The target was a MaoC-like domain-containing protein from Mycobacteriales. Its binding site consisted mostly of loops, with a few strand residues alongside, and was approached by a helical minibinder of 92 residues.

Target sequence: MNATPPSPSVYAEDFTPGQIHKLGDHTVSKAELVDFATRWDAQWFHIDEDAANQGHFRGLIASGVHTIAIAQRLLTQTMLNQWAVIAGLGFDKVRFPAPVRPGNVLTGTAQIAEITLDGTRGRVKIEMRLTDQDDHTVLYAELTIVMWQREQATTPSGGFN

Starting binder sequence: SGSIAKILEALKKAASPETVKVVEELLNAMLKTKDEDEKQGLFDNISHILSSIYKDDKKIQKQIREIVDAYFEDPSLSAETIIAAWAKIVSN

A model of the two together, with the target as the first chain:
């Protein structure tokens, strides 16, 4: 019934503040953009192209929630699946300084902004950024993750027994 | 207020009256607020709308990106400074 939890390879003390990690790319198709918004954020400028073309965004734009989900997907695929994650504590800020449009290619980065260790666990503050193919910032988000620290052996033969 | 007038004059040529009114209210709110988080949110909203209005203008798009990057680098930039930079961009 239950699967064995995966073994992480990255722990809270493995980071240095200021580290920047590349998260890869995601291309936003029109179908994906409309499908997400129809399901989760069905505002007219996200789903009705004719109306959106006549509105102040001058075309379809992605829901901000969809843009957050893209950033989370890239972070999960490249980093979080390897981390000894306990929990996400939430987003401290989320900003959308430029629109995301059908056909945009979004590139993600995550910068380790702050690490607080208590001997057993660490709080890791991550600054996530998505930029489009013309280097416009379409998302800036601050996320805090709680992670395990490795238990330290007092001798080389010590383990996690 | 002169920078806002310049922005609104340029926007009247490029956007609907409803869009111009929305931008006017956001600009005025940005000048008035003492709340840094509110200032950042208003900045993002205005930047987003300007980027949308001028989506086909490569030069303006580059300049909008540069203002966004500058504000991220220096969050202490005043609303007056930012608004003057936008005015310069859209007035050509």
């Amino acid at each position: 019934m239950n699967a064995t939890p995966p073994s992480p390879s990255v722990y809270a003390e493995d980071f240095t503040p200021g580290q920047i990690h590349k998260l890869g790319d995601h291309t936003v198709s029109k179908a994906e953009l409309v499908d997400f918004a129809t399901r989760w954020d069905a505002q007219w400028f996200h789903i009705d192209e004719d109306a959106a073309n006549q509105g102040h965004f001058r075309g379809l734009i992605a829901s901000g929630v969809h843009t957050i989900a893209i950033a989370q997907r890239l972070l999960t695929q490249t980093m979080l699946n390897q981390w000894a994650v306990i929990a996400g504590l939430g987003f401290d800020k989320v900003r959308f300084p430029a629109p995301v449009r059908p056909g945009n290619v979004l590139t993600g980065t995550a910068q380790i902004a702050e690490i607080t260790l208590d001997g057993t666990r660490g709080r890791v503050k991550i600054e996530m950024r998505l930029t489009d193919q013309d280097d416009h910032t379409v998302l800036y988000a601050e996320l805090t993750i709680v992670m395990w620290q490795r238990e330290q052996a007092t001798t080389p033969s010590g383990g996690f027994n | 207020s002169g920078s806002i007038a310049k922005i609104l004059e340029a926007l009247k040529k490029a956007a609907s009256p409803e869009t111009v009114k929305v931008v006017e209210e956001l600009l005025n709110a940005m000048l008035k607020t003492k709340d840094e988080d509110e200032k950042q949110g208003l900045f993002d909203n205005i930047s987003h709308i300007l980027s949308s209005i001028y989506k086909d203008d490569k030069k303006i798009q580059k300049q909008i990106r540069e203002i966004v990057d500058a504000y991220f680098e220096d969050p202490s930039l005043s609303a007056e400074t930012i608004i003057a930079a936008w005015a310069k961009i859209v007035s050509n």

The site included target residues H56 to R58, a stretch from K93 to R101 containing two prolines, and a patch from D135 to Y140. All structures and binding effects described here were computed rather than measured. Each mutant was made from, and compared with, the best design so far, called the incumbent.

## Mutant 1: K55W

K55W seemed to diminish predicted affinity. K55, in a binder loop, had rested against target R58, whereas the tryptophan mutant could not be placed reliably on the target. A rigid indole may have fitted there less easily than flexible lysine. The starting design remained the incumbent.

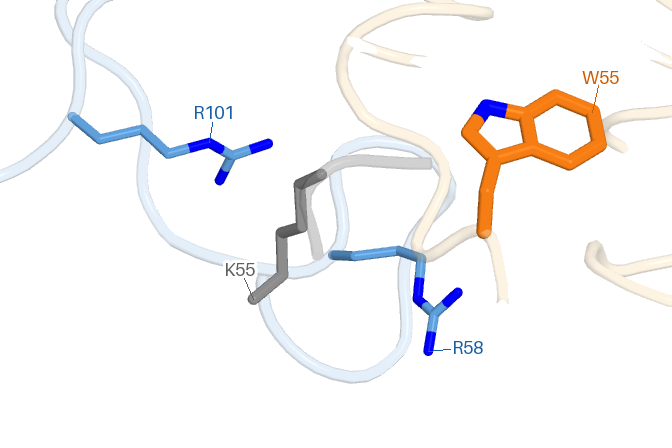
K55W laid onto the earlier pose near target R58 and R101, with the old side chain gray, the new one orange and target residues blue. Each close-up shows one of several predicted models, with close polar atoms joined by dashes; the text goes by what most predictions agree on, which may be fewer bonds.

## Mutant 2: D44W and H48M

The D44W and H48M mutant was expected to bind more weakly than the incumbent. On binder helix 3, D44 had formed a salt bridge with target R95 and touched F96 and P97, while H48 had lain against target F57, A98 and P99. No dependable pose emerged. Loss of the charge pair was a plausible cause, although the two changes were not separated. Neither was kept.

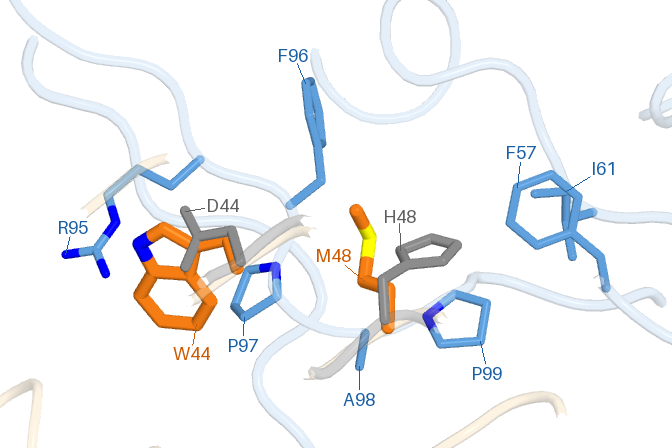
D44W and H48M laid onto the earlier pose, with target F57 and R95 to P99.

## Mutant 3: F72E

Predicted binding after F72E was reduced. The ring of F72, on binder helix 4, had contacted target R95, P97 and Y140, and the mutant's placement was uncertain. Although glutamate might have paired with arginine, this patch apparently preferred a broad nonpolar face against its proline and tyrosine. F72 stayed.

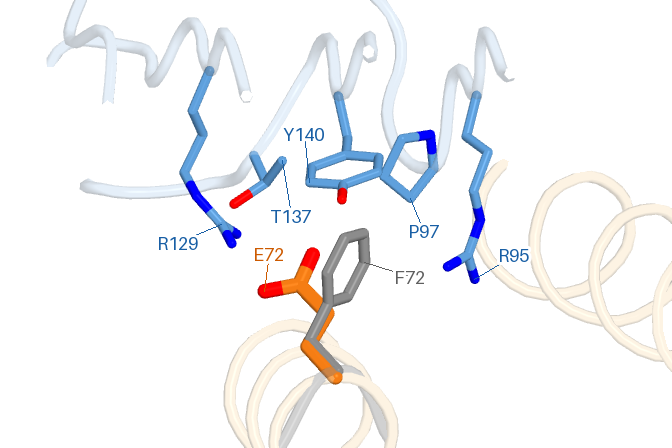
F72E superimposed on the earlier pose beside target R95, P97 and Y140.

## Mutant 4: A14F and S52W

The pair A14F and S52W underperformed the incumbent in predicted binding and was discarded. A14, on binder helix 1, had only grazed target R58. S52, on helix 3, had sat against target F57 and hydrogen-bonded to R101. With both small residues made aromatic, no convincing complex was obtained, perhaps because of crowding at either position.

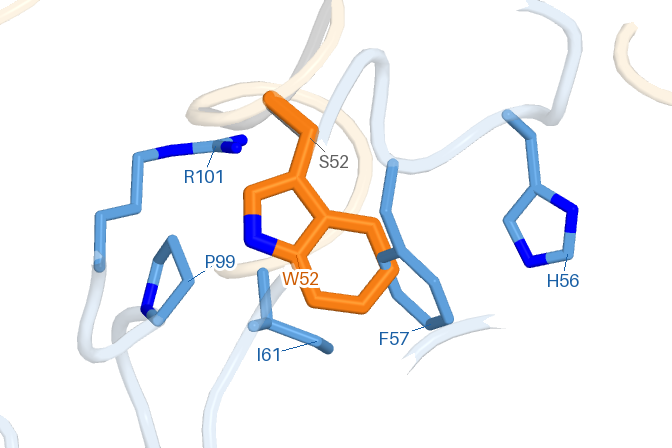
S52W laid onto the earlier pose among target H56, F57, P99 and R101.

## Mutant 5: H48Q and R65Q

Swapping in H48Q and R65Q gave a far stronger predicted binder. On helix 3, Q48 retained histidine's contacts with target A98 and P99, left F57, and added a hydrogen bond to the F96 backbone. On helix 4, R65 had bonded to the backbone of target D134 and touched D135 and H136. Q65 stayed against H136 and hydrogen-bonded to both the backbone and side chain of target T137.

Elsewhere, binder D44, S52 and K55 gained hydrogen bonds to the target backbone at F96, F57 and R58, respectively, while binder Q61 lost its bonds to H136. Glutamine's flexible amide, both donor and acceptor, probably suited the exposed loop backbone, though neither change could be credited alone. This mutant became the incumbent.

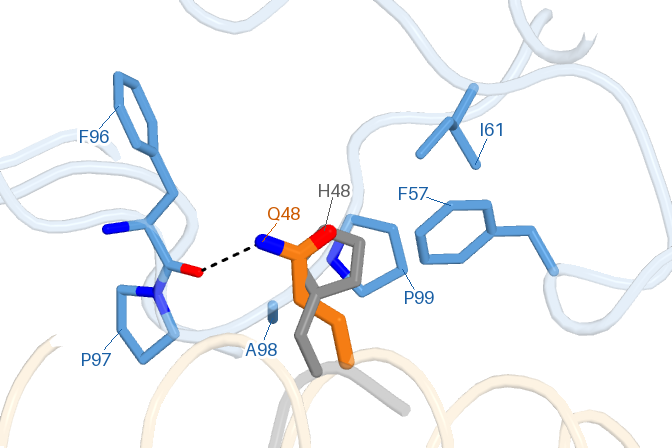
H48Q beside target F57, F96, A98 and P99.

## Mutant 6: S52I

S52I was predicted to be highly detrimental to binding relative to the incumbent. The binder's serine had hydrogen-bonded to target R101 and the backbone of F57, and the mutant lacked a trustworthy pose. Isoleucine removed the hydroxyl and added branched bulk, either of which could have disturbed this close polar contact. S52 was retained.

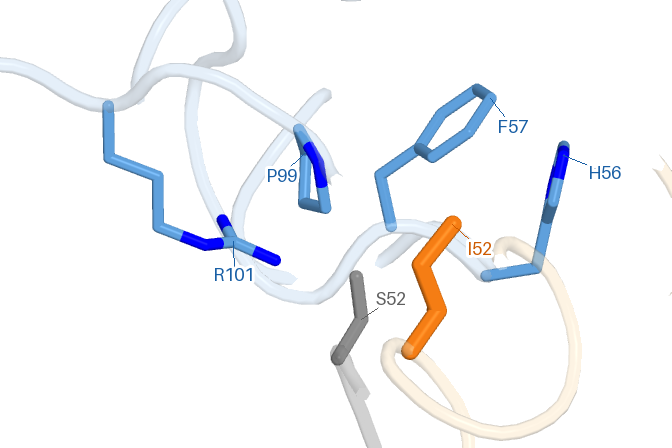
S52I with target H56, F57, P99 and R101.

## Mutant 7: Q40D and F43I

Together, Q40D and F43I appeared to lower modelled affinity. On binder helix 3, D40 preserved glutamine's packing against target R95 and added a salt bridge to it. F43 had brushed the same arginine, but I43 made no consistent target contact. A new charge pair was thus no guarantee of improvement, and the contacts left the loss unexplained. Both changes were dropped.

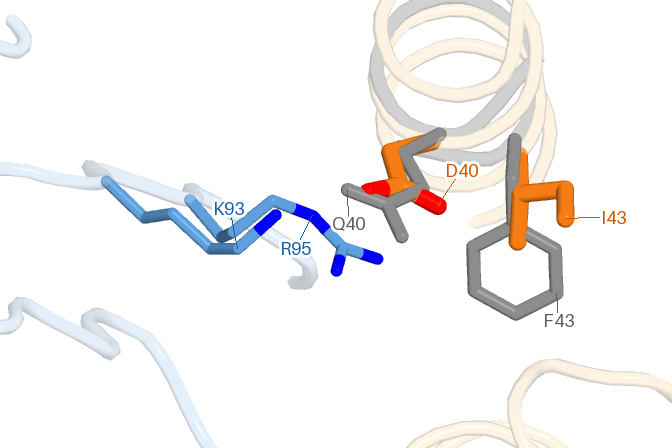
Q40D and F43I near target K93 and R95.

## Mutant 8: Q61V

The Q61V mutant was expected to bind about as tightly as the incumbent. Glutamine and valine at this position on binder helix 4 both leaned on target H136. Having already lost its hydrogen bonds to that histidine, Q61 presumably offered little that valine could not. The incumbent stood, with Q61.

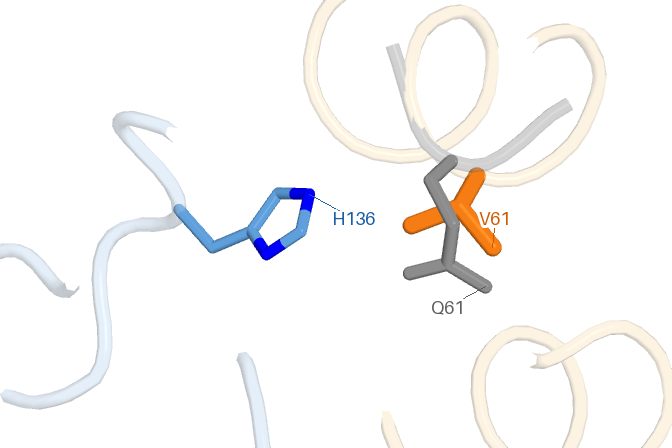
Q61V next to target H136.

## Mutant 9: A15Q and S52I

After A15Q and S52I, computed binding was greatly reduced. Binder loop residue A15 had made only glancing contact with target R58, whereas S52 had bonded to F57 and R101. The mutant could not be positioned with confidence. Because S52I alone had fared similarly, it probably sufficed to explain the decline, leaving the effect of A15Q unknown. Neither was adopted.

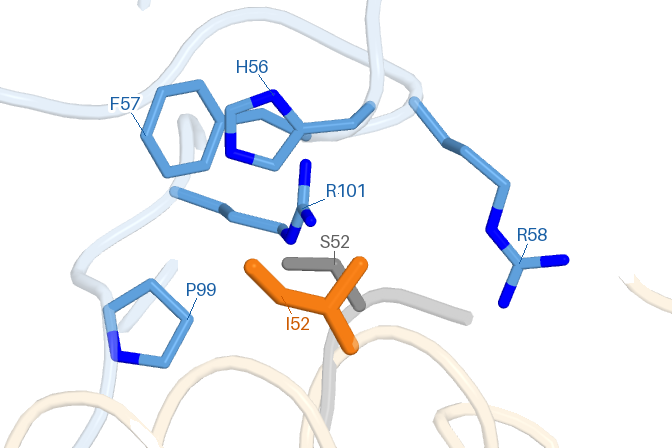
S52I near target F57, R58 and R101.

## Mutant 10: Q40Y

Q40Y fell far short of the incumbent in predicted binding and was set aside. On binder helix 3, tyrosine lay against target R95 as glutamine had, so the contacts did not account for the drop. The larger ring may have been awkward to accommodate beside the target strand.

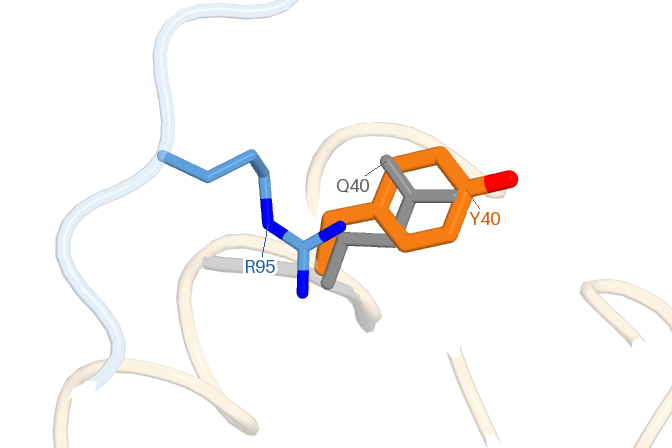
Q40Y alongside target R95.

## Mutant 11: S52N

Introducing S52N left a much weaker predicted binder. No reliable pose replaced the one in which serine had bonded to target F57 and R101. Asparagine could still form hydrogen bonds, so polarity alone seemed insufficient. Tryptophan, isoleucine and asparagine were all larger than serine, suggesting limited room at this binder position. S52 again stayed.

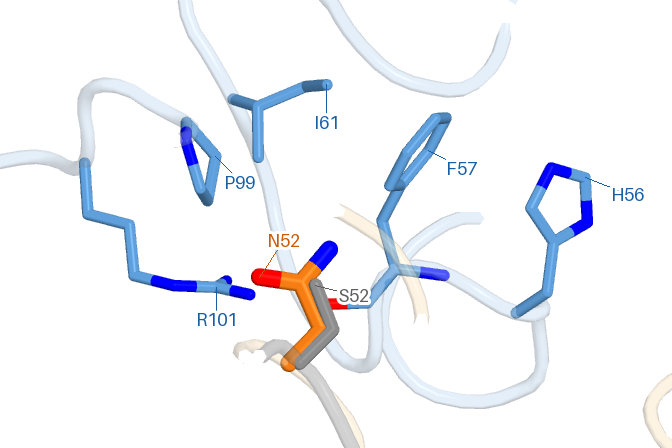
S52N overlaid on the earlier pose, with target H56, F57, P99 and R101.

## Mutant 12: A15S and T19Y

The combination of A15S and T19Y was likely detrimental to binding, according to the predictions. Binder S15 skimmed target R58 much as alanine had. On helix 2, Y19 kept threonine's contact with target H56 and also reached G55. However, binder K55 lost its hydrogen bond to the R58 backbone, along with a potentially repulsive approach to target R101. The lost bond may have outweighed the gains, but neither change was tested alone. The incumbent was unchanged.

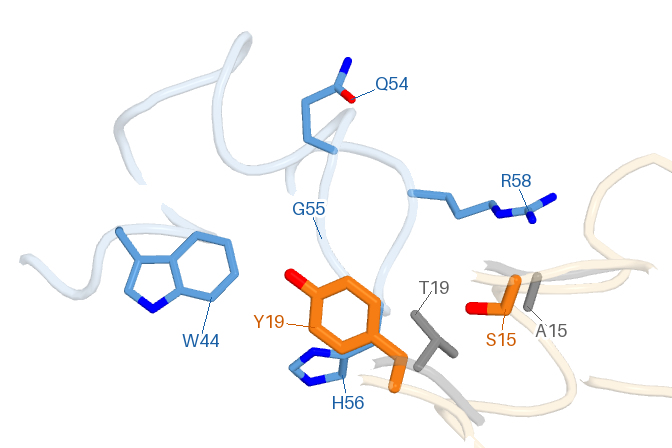
A15S and T19Y with target G55, H56 and R58.

## Mutant 13: S51F

S51F seemed to enhance predicted affinity. On binder helix 3, serine had scarcely reached target P99, whereas phenylalanine spread across P97, A98, P99 and H136. The ring probably filled vacant space between two target loops, where the prolines offered nonpolar surfaces well suited to an aromatic partner. F51 was carried forward in the new incumbent.

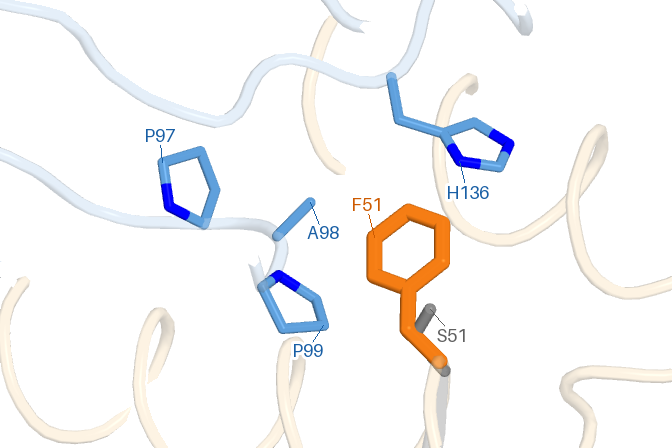
S51F among target P97, A98, P99 and H136.

## Mutant 14: D44E

The D44E mutant was expected to bind far more weakly than the incumbent. Binder E44 still touched target R95 and F96 and bonded to the F96 backbone, but lacked aspartate's salt bridge to R95 and contact with P97. Binder K55 also lost its bond to the target R58 backbone, and F72 its contact with R95, although the binder's A14 backbone gained a bond to R58. The extra methylene apparently put the same charge in a less useful place. D44 was kept.

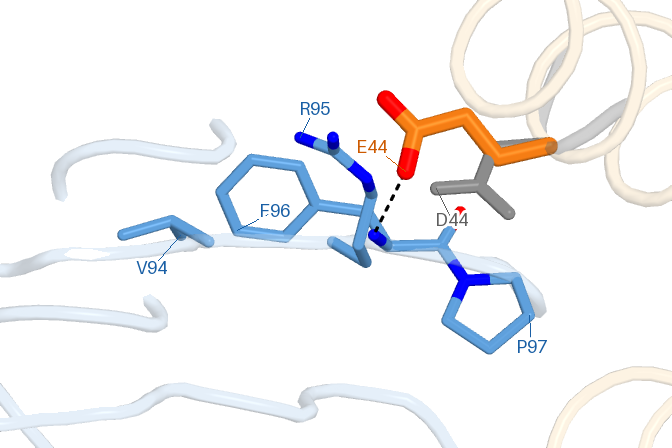
D44E beside target V94, R95, F96 and P97.

## Mutant 15: F51P

Modelled binding after F51P was sharply reduced. Proline made no lasting target contact where phenylalanine had covered P97 to P99 and H136. Binder K55 and Q61 also ceased packing against target R58 and H136, respectively. A new bond from the binder's A14 backbone to R58, and contact between binder I49 and target F57, did not compensate. Besides removing the aromatic surface, proline may have distorted helix 3. The change was rejected.

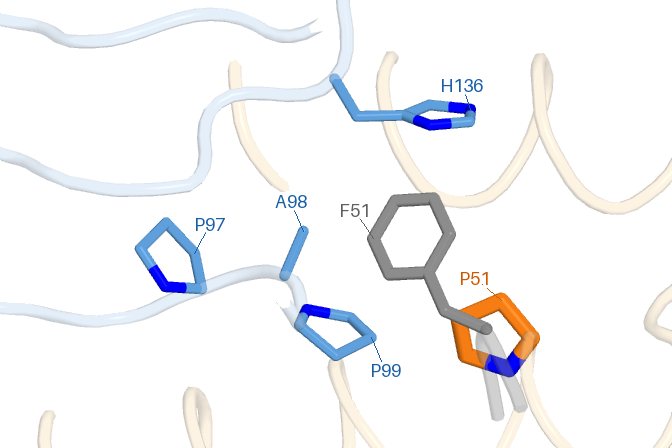
F51P with target P97, A98, P99 and H136.

## What the target favored

The best design was mutant 13, carrying H48Q, S51F and R65Q. It ranked far above the start in predicted binding, and its interface was modelled with confidence.

Final binder sequence: SGSIAKILEALKKAASPETVKVVEELLNAMLKTKDEDEKQGLFDNISQILFSIYKDDKKIQKQIQEIVDAYFEDPSLSAETIIAAWAKIVSN

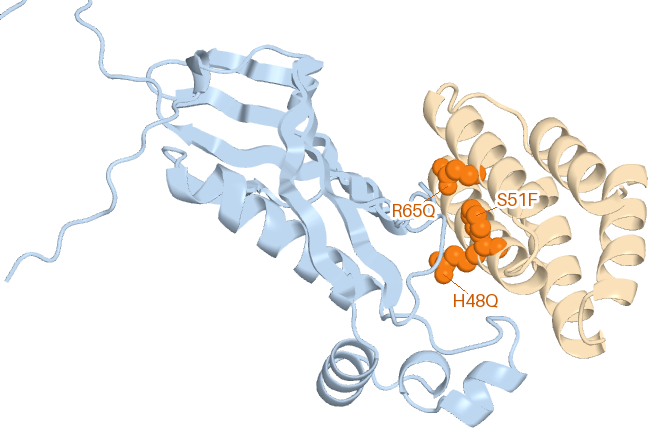
The final complex, with the target pale blue, the binder pale orange and side chains differing from the start as orange spheres.

The predictions favored an interface carried by binder helices 3 and 4. On helix 3, they preferred a short acid at 44 for target R95, an aromatic ring at 51 over the target's prolines and H136, and a small hydroxyl side chain at 52 for target F57 and R101. Glutamines at binder 48 and 65, supported only as a pair, engaged the target backbone at F96 and T137. On helix 4, phenylalanine at 72 suited target R95, P97 and Y140, while position 61 accepted glutamine or valine.

The predictions disfavored enlarging binder residue 52, lengthening the acid at 44, and placing glutamate at 72, proline at 51, tyrosine at 40 or tryptophan at 55. Added bulk appeared useful where it filled open space and left the surrounding polar contacts intact.